# Side-chain substitutions in a nanobody directed at ribosomal protein uS19

The modelled nanobody covered a surface of small ribosomal subunit protein uS19 formed by loops, helices and part of the N-terminal segment. All structures were computed, and the effect of each substitution was inferred from the predicted interface rather than measured.

Target sequence: MPRSIKKGPFVDNHLIKKVEKAVAGNDKRPIKTWSRRSMIVPEMVGLTIAVHNGRLHVPVYVTENMVGYKLGEFAATRTFRGHSGDRKAKGAEESKASE

Starting nanobody: QVQLQESGGGLVQAGGSLRLSCAASGNIFNIVLTGWYRQAPGKERELVAGILSSGSTNYADSVKGRFTISRDNAKNTVYLQMNSLKPEDTAVYYCAVLQRSPTRPSEYYIYWGQGTQVTVSS

The two are predicted to dock like this:
């Protein structure tokens, strides 16, 4: 049954409200969240979202090329396997995009 | 409403190529991202490639250098050129469109195609 189904992307309501407040108030302070499943939407670009990875909140500076991915993809969960060996987890922000 | 029509899937030998197409119709204004997601059996759906309204592109690491996303604005069509295909690329590929609401600018809609099967045999 072919059709395009209209749905809002999943963004946790608590998170989107914090994002809206930060944008309206031009507040650049990091936003803490546990919502690893939330899709990155354009309002988040330019903000820092600290995403919990099961141990700590990992700061993620959101860039345009992250739109469409889930926040959790930029906050690795399993191991602290070397920021030096996998620096793209937060500093590169290009691990899921090409330039 | 946005309607998405995918085409171009099929069976191909490893090392081969396929080109997927996604034609969008209906209310196609305010599109912020058009992308291709894929879902293999037993796995979660993952973004493979996306193109933003700015023209910027993004790719999953597993396909970078092999897949190319492009857009024909005159036809409202996005293509995924898949080269050097591997058996692990076997999945259902879904076109998706993220649209900002024209009447409520803080709201978004996402539309999904039906999906097209890509099977890469060794």
């Amino acid at each position: 049954m072919p059709r395009s189904i209209k749905k809002g992307p999943f963004v946790d309501n608590h998170l989107i409200k914090k994002v809206e407040k930060a944008v309206a108030g031009n507040d650049k302070r990091p936003i803490k969240t546990w919502s690893r499943r939330s899709m990155i939407v354009p309002e988040m670009v330019g903000l820092t979202i600290a995403v919990h990875n099961g141990r700590l909140h990992v700061p993620v500076y959101v860039t345009e090329n992250m739109v469409g991915y889930k926040l959790g993809e930029f906050a690795a969960t399993r191991t602290f396997r070397g920021h030096s060996g996998d620096r793209k987890a937060k500093g590169a922000e290009e691990s899921k995009a090409s330039e | 409403q946005v309607q998405l029509q995918e085409s171009g899937g099929g069976l191909v030998q490893a090392g081969g190529s396929l080109r997927l197409s996604c034609a969008a119709s209906g209310n196609i204004f305010n599109i912020v991202l058009t992308g291709w997601y894929r879902q293999a059996p037993g796995k979660e759906r993952e973004l493979v490639a996306g193109i933003l309204s700015s023209g910027s592109t993004n790719y999953a690491d597993s396909v970078k250098g092999r897949f190319t996303i492009s857009r024909d604005n005159a036809k409202n069509t996005v293509y995924l050129q898949m080269n050097s295909l591997k058996p692990e690329d076997t999945a259902v590929y879904y076109c998706a469109v993220l649209q900002r609401s024209p009447t409520r600018p803080s709201e978004y809609y996402i539309y999904w195609g039906q999906g097209t099967q890509v099977t890469v045999s060794s």

Residues were numbered sequentially along each chain, without an antibody numbering scheme. Each mutant was made from, and compared with, the best design so far, termed the reference.

## The Val67–Gly68 loop and the patch around Pro42

For Leu33Trp + Glu107Tyr, tighter binding was computed, and this mutant became the reference. In CDR1, Leu33 had only grazed target Val67 and Gly68, whereas tryptophan packed against both. In CDR3, Glu107 had lacked a steady partner, whereas tyrosine reached target Ile16. Both rings plausibly covered more nonpolar surface, but their contributions were not separated.

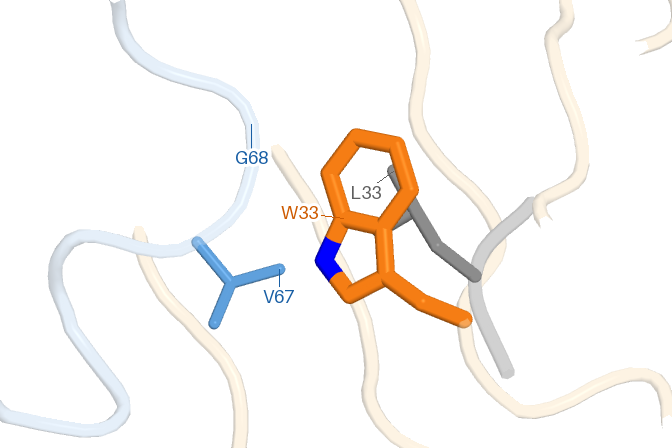
Leu33Trp beside target Val67 and Gly68, with the old side chain in gray, the new in orange and target residues in blue. Here and below, any dashes link polar atoms that lie close in one sampled model; some don't hold up in repeat predictions, and the text doesn't count them.

Leu98Lys + Tyr107Leu + Tyr108Ile sharply lowered predicted binding. These CDR3 positions had covered target Phe10, Ile16, Met39 and Val41 to Glu43. The mutant could not be placed reliably, so its contacts were unknown, although a lysine would be expected to suit the nonpolar Phe10 and Met39 poorly.

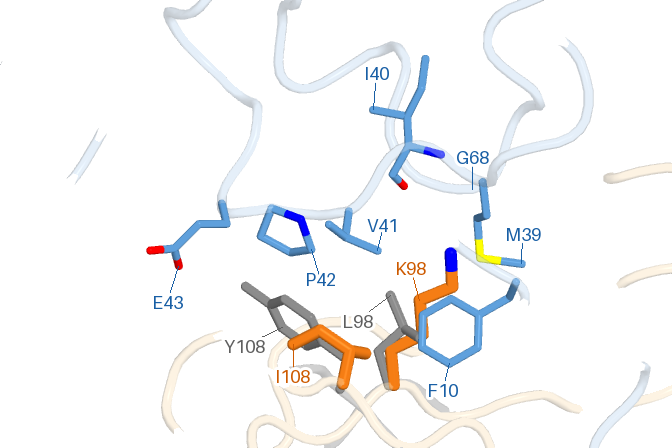
Tyr108Ile and Leu98Lys near target Phe10 and Met39 to Glu43, with the mutant laid onto the reference pose.

Following Trp33Phe, the complex was predicted to be less stable. Phenylalanine still rested on target Val67 and Gly68, but the binder's Leu98 exchanged target Met39 for Val41, and its Tyr108 lost a hydrogen bond to the backbone of target Glu43. The larger indole may have seated the neighbouring CDR3 better.

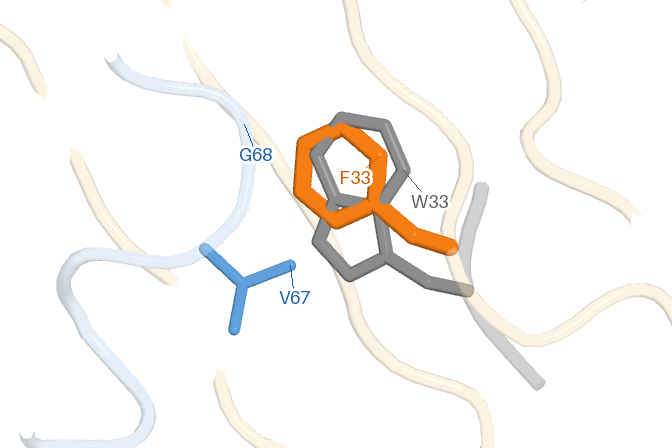
Trp33Phe beside target Val67 and Gly68.

Carrying Pro105Tyr + Ser106Lys + Tyr108Ile, the binder was expected to engage the target less readily. Tyr105 gained packing on target Glu20, but Lys106 only brushed target Ile16 and Glu20 and lacked the serine's hydrogen bond to target Glu43. Ile108 also covered less of the target than tyrosine had.

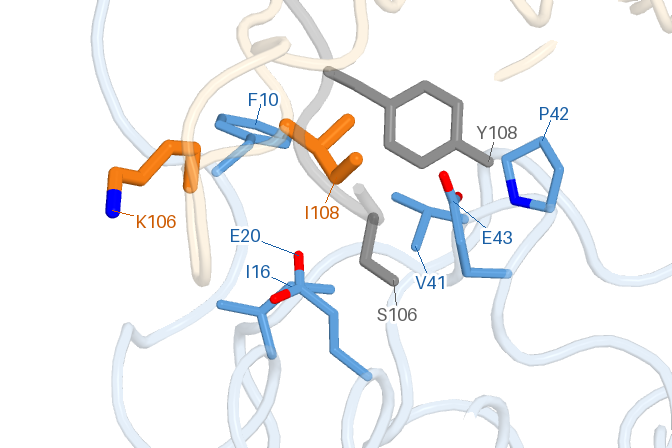
Tyr108Ile and Ser106Lys near target Phe10, Ile16, Glu20 and Val41 to Glu43.

There was reason to expect that Tyr108Ile alone would weaken binding. Tyrosine had spanned target Phe10, Val41, Pro42 and Glu43 and hydrogen-bonded to the Glu43 backbone, whereas isoleucine kept only the packing on Val41 and Glu43. Hydrophobicity was apparently insufficient without the ring's reach and polar tip.

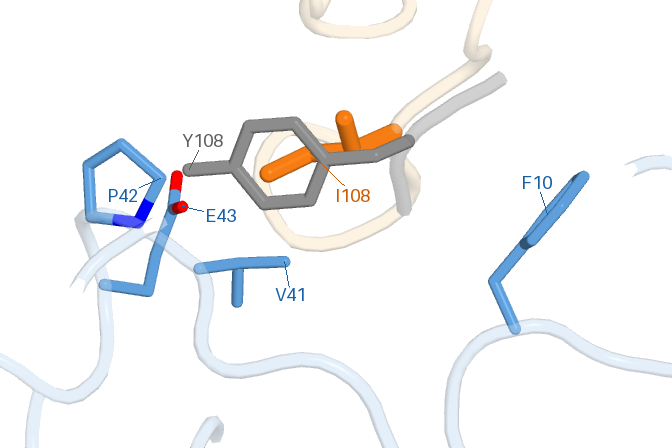
Tyr108Ile against target Phe10, Val41, Pro42 and Glu43.

## The N-terminal segment and the Glu64 edge

Ile110Ser gave weaker computed binding. This CDR3 isoleucine had packed on target Phe10 and Met39, while serine instead hydrogen-bonded to the backbone of target Lys7 and Gly8. The polar contacts seemingly did not repay the lost nonpolar packing.

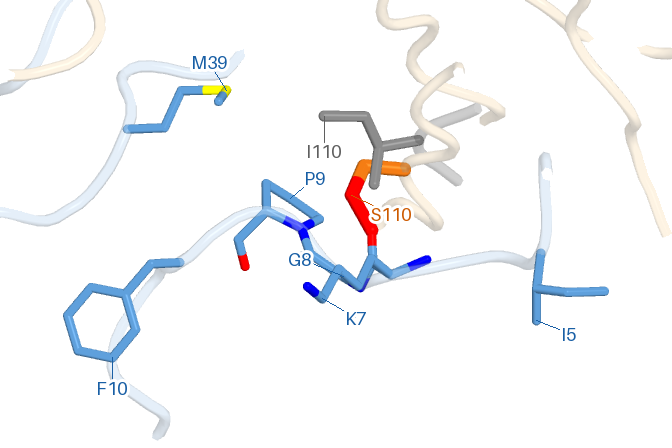
Ile110Ser near target Lys7, Gly8, Phe10 and Met39.

Leu52Arg, in CDR2, reduced predicted binding. Arginine formed a salt bridge with target Glu64 but gave up the leucine's packing on target Pro42, and the binder's Ser56 lost its hydrogen bond to Glu64. Nonpolar fit appeared to matter more here than complementary charge.

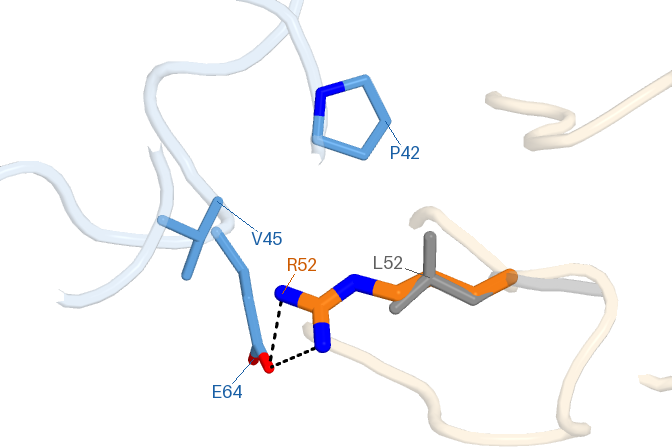
Leu52Arg near target Pro42 and Glu64, with the reference laid onto the mutant's pose.

After Leu52Lys + Leu98Phe + Tyr108Gln, the modelled complex was far less stable. The original side chains had together covered target Phe10, Met39, Val41 to Glu43 and Glu64. No dependable pose emerged, and the loss could not be assigned to any one substitution.

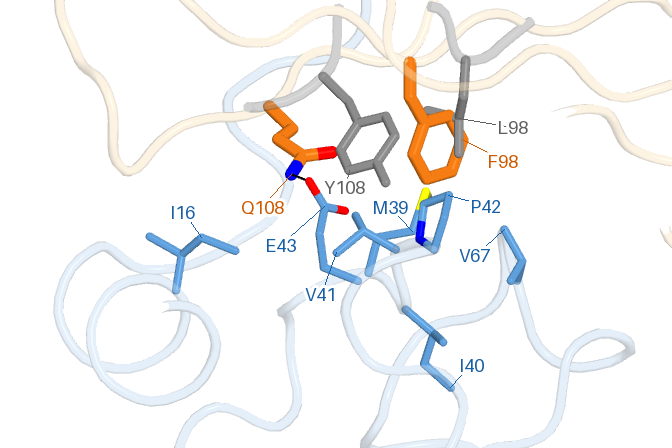
Tyr108Gln and Leu98Phe near target Met39 to Glu43 and Val67.

With Tyr109Asp in CDR3, the nanobody was predicted to bind more readily, and it became the reference. Tyrosine had scarcely met target Phe10, and aspartate had no steady partner, so local contacts did not explain the gain. The pose shifted, bringing framework Tyr37 and Arg45 onto target Pro9 and Gly8, respectively.

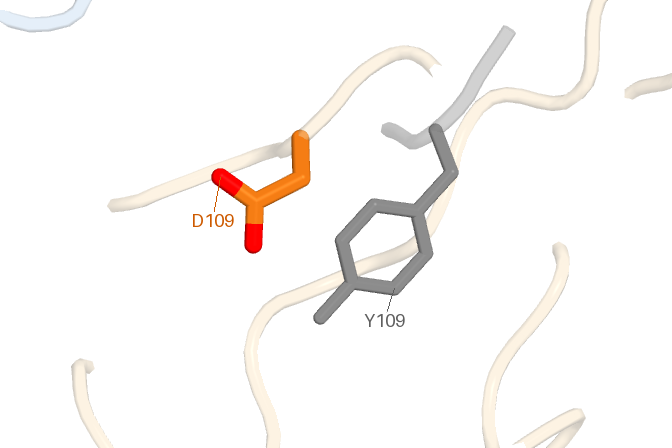
Tyr109Asp, with no target residue close enough to be drawn.

Ile28Thr + Val32Asp + Tyr59Gln was expected to strengthen binding and was carried forward as the reference. Position 28 stayed clear of the target, position 59 still skimmed target Tyr69, and Asp32 touched target Pro42 less than valine had. Any benefit was probably indirect: in a shifted pose, the binder's Arg104 formed a salt bridge with target Glu20, Ser56 bonded to target Glu64, and Leu98 packed on target Phe10.

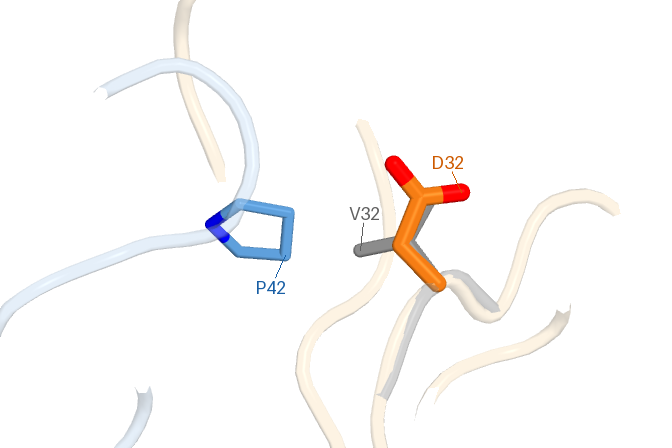
Val32Asp beside target Pro42, with the reference laid onto the mutant's pose.

## Glu43 and the helix bearing Ile16 and Glu20

For Asn58Gln + Tyr107Trp + Tyr108Asp, much weaker binding was computed. In CDR2, Gln58 preserved the hydrogen bonds to the backbone of target Asn65 and Val67, and in CDR3, Trp107 touched more of the target than tyrosine had. Asp108, however, surrendered the aromatic packing and placed a negative charge near target Glu43, the likeliest cause of the loss.

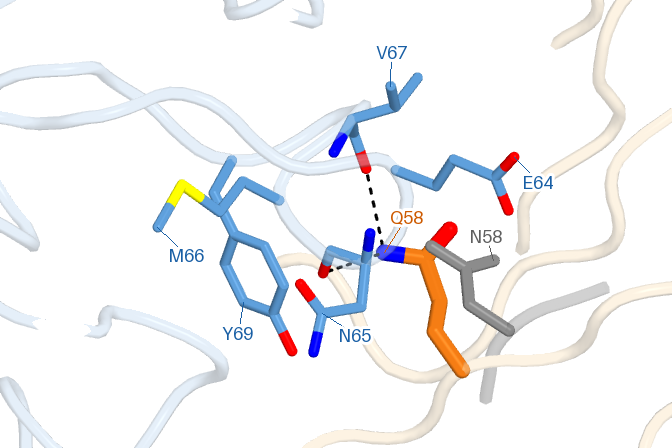
Asn58Gln beside target Glu64 to Val67 and Tyr69.

Here Asp32Leu + Arg104Gly + Tyr107Val lowered predicted binding. Leu32 found no steady partner, Gly104 removed the salt bridge to target Glu20, and Val107 left target Ile16, barely reaching Asn13. As the pose moved, the binder's Arg100 and Ser106 also lost their polar bonds to target Glu43.

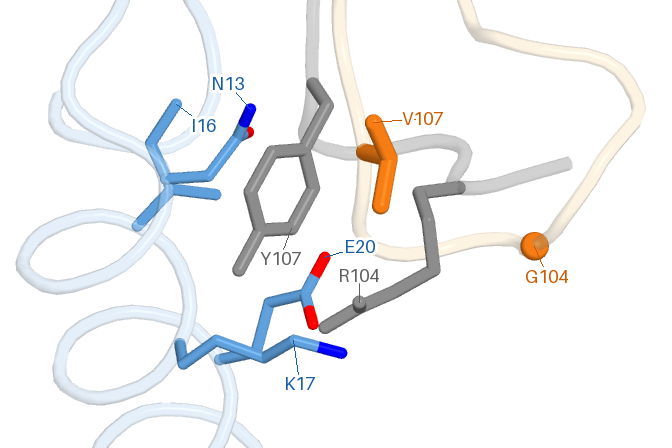
Tyr107Val and Arg104Gly near target Asn13, Ile16, Lys17 and Glu20.

Following Arg100Ser, the predicted stability of the complex fell steeply. This CDR3 arginine had formed a salt bridge with target Glu43, and the short, neutral serine made no lasting contact. No other contact changed, suggesting that this charge pair was a principal anchor.

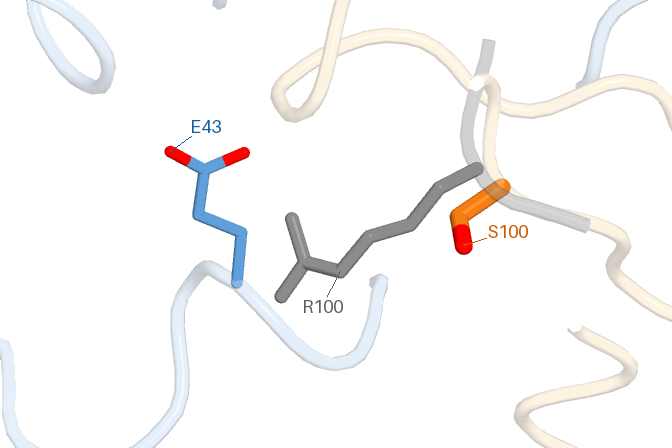
Arg100Ser opposite target Glu43.

Bearing Tyr107Glu + Ile110Glu, the binder was expected to associate far less readily. Glu107 lost the contact with target Ile16, and Glu110 lay on target Pro9 instead of Phe10 and Met39. Carboxylates are costly to remove from water and probably suited neither nonpolar site.

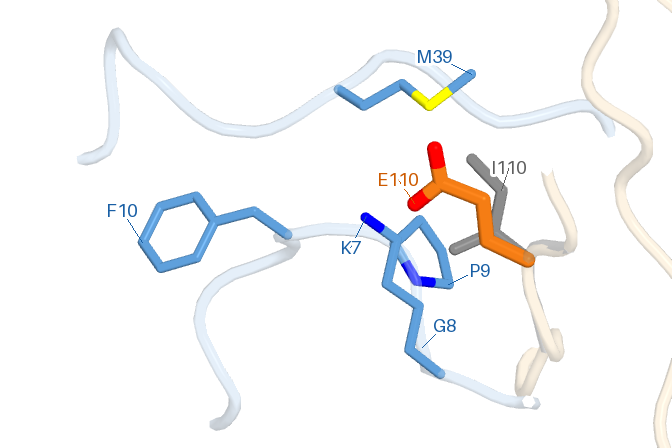
Ile110Glu near target Lys7 to Phe10 and Met39.

## Phe10, Met39 and the surface facing CDR1 and CDR2

There was reason to expect that Phe29Ser + Asp109Gln + Ile110Leu would make binding stronger, and the mutant became the reference. Leu110 preserved the packing on target Phe10 and Met39, and position 29 remained out of contact. Asp109 had by then settled against target Lys6, whereas glutamine lightly touched Phe10. These modest differences did not clearly explain the gain.

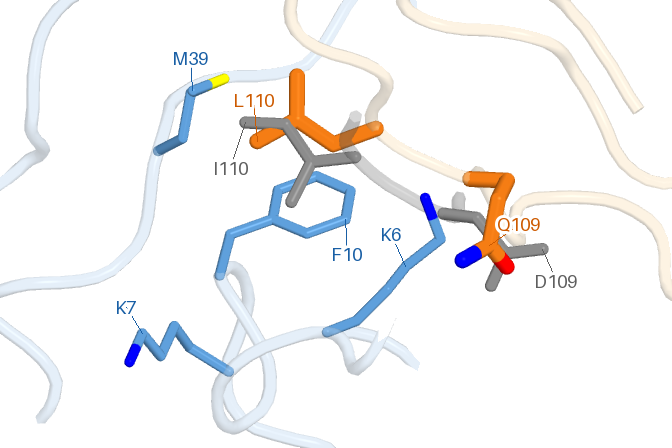
Ile110Leu and Asp109Gln near target Lys6, Lys7, Phe10 and Met39.

Trp33Ile + Ser54Ile + Ser106Tyr gave far weaker computed binding. The mutant had no trustworthy pose, so any explanation was tentative. It lacked the indole on target Val67 and Gly68, and put a bulky ring where Ser106 had fitted against target Glu20 and Glu43. Ser54 had only grazed target Glu64.

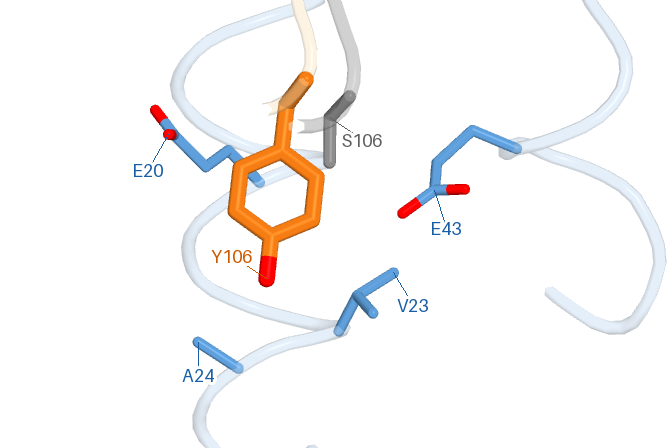
Ser106Tyr near target Glu20, Val23, Ala24 and Glu43, with the mutant laid onto the reference pose.

Leu52Ser + Pro105Val greatly reduced predicted binding. Leucine had packed on target Pro42, Glu64 and Val67, whereas serine hardly reached Glu64, and Val105 added only a glancing contact with target Glu20. The pose shifted, and the binder's Leu98 and Tyr108 both left target Phe10. Lost packing at position 52 was a plausible cause.

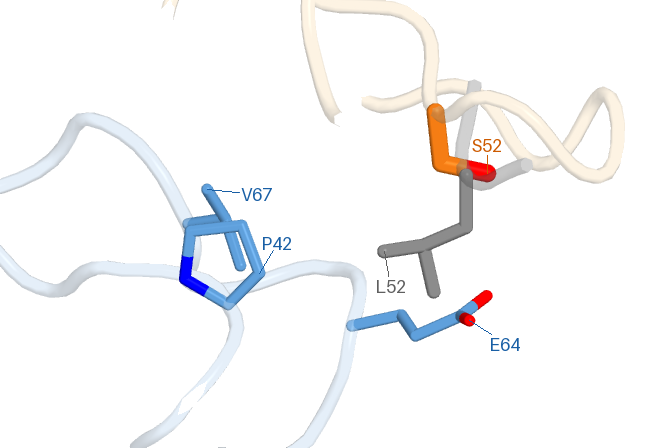
Leu52Ser near target Pro42, Glu64 and Val67.

After Trp33Phe + Gln59Tyr + Tyr107Glu, the complex was predicted to be much less stable. Phe33 retained target Val67 and Gly68, and the backbone of Tyr59 gained a hydrogen bond to target Tyr69. However, Glu107 lost target Ile16 and Glu20, and the binder's Asp32 and Leu52 slipped off target Pro42. Trp33Phe had been unfavourable alone, and repulsion between Glu107 and Glu20 may have compounded it.

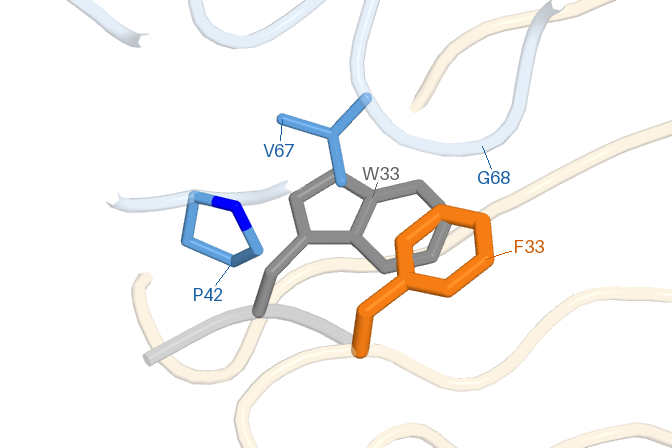
Trp33Phe near target Pro42, Val67 and Gly68.

## The interface as a whole

The best design was the reference obtained with Phe29Ser + Asp109Gln + Ile110Leu. Relative to the start, it carried Ile28Thr + Phe29Ser + Val32Asp + Leu33Trp + Tyr59Gln + Glu107Tyr + Tyr109Gln + Ile110Leu. Its interface was modelled with confidence, and its predicted binding was far stronger.

Final nanobody: QVQLQESGGGLVQAGGSLRLSCAASGNTSNIDWTGWYRQAPGKERELVAGILSSGSTNQADSVKGRFTISRDNAKNTVYLQMNSLKPEDTAVYYCAVLQRSPTRPSYYQLYWGQGTQVTVSS

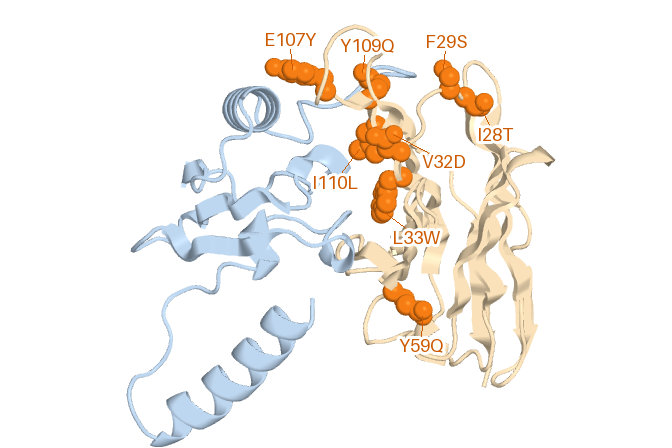
The final complex, with the target in pale blue, the binder in pale orange and side chains that differ from the start as orange spheres.

The predictions favoured nonpolar coverage of the target together with polar anchoring at its Glu43. Single substitutions supported tryptophan at binder position 33 over target Val67 and Gly68, leucine at 52 against target Pro42, arginine at 100 paired with Glu43, tyrosine at 108 spanning target Phe10 and Val41 to Glu43, and an aliphatic residue at 110 on target Phe10 and Met39. Combined substitutions pointed less directly to leucine at 98, a small hydrogen-bonding residue at 106, and tyrosine at 107 against target Ile16. Position 109 accepted polar side chains.

The predictions disfavoured smaller side chains at 33 and 108, loss of Arg100, and acidic residues at 107 and 108, near the target's glutamates. They also disfavoured polar or charged replacements at 52 and 110, even when these offered a new salt bridge or hydrogen bond.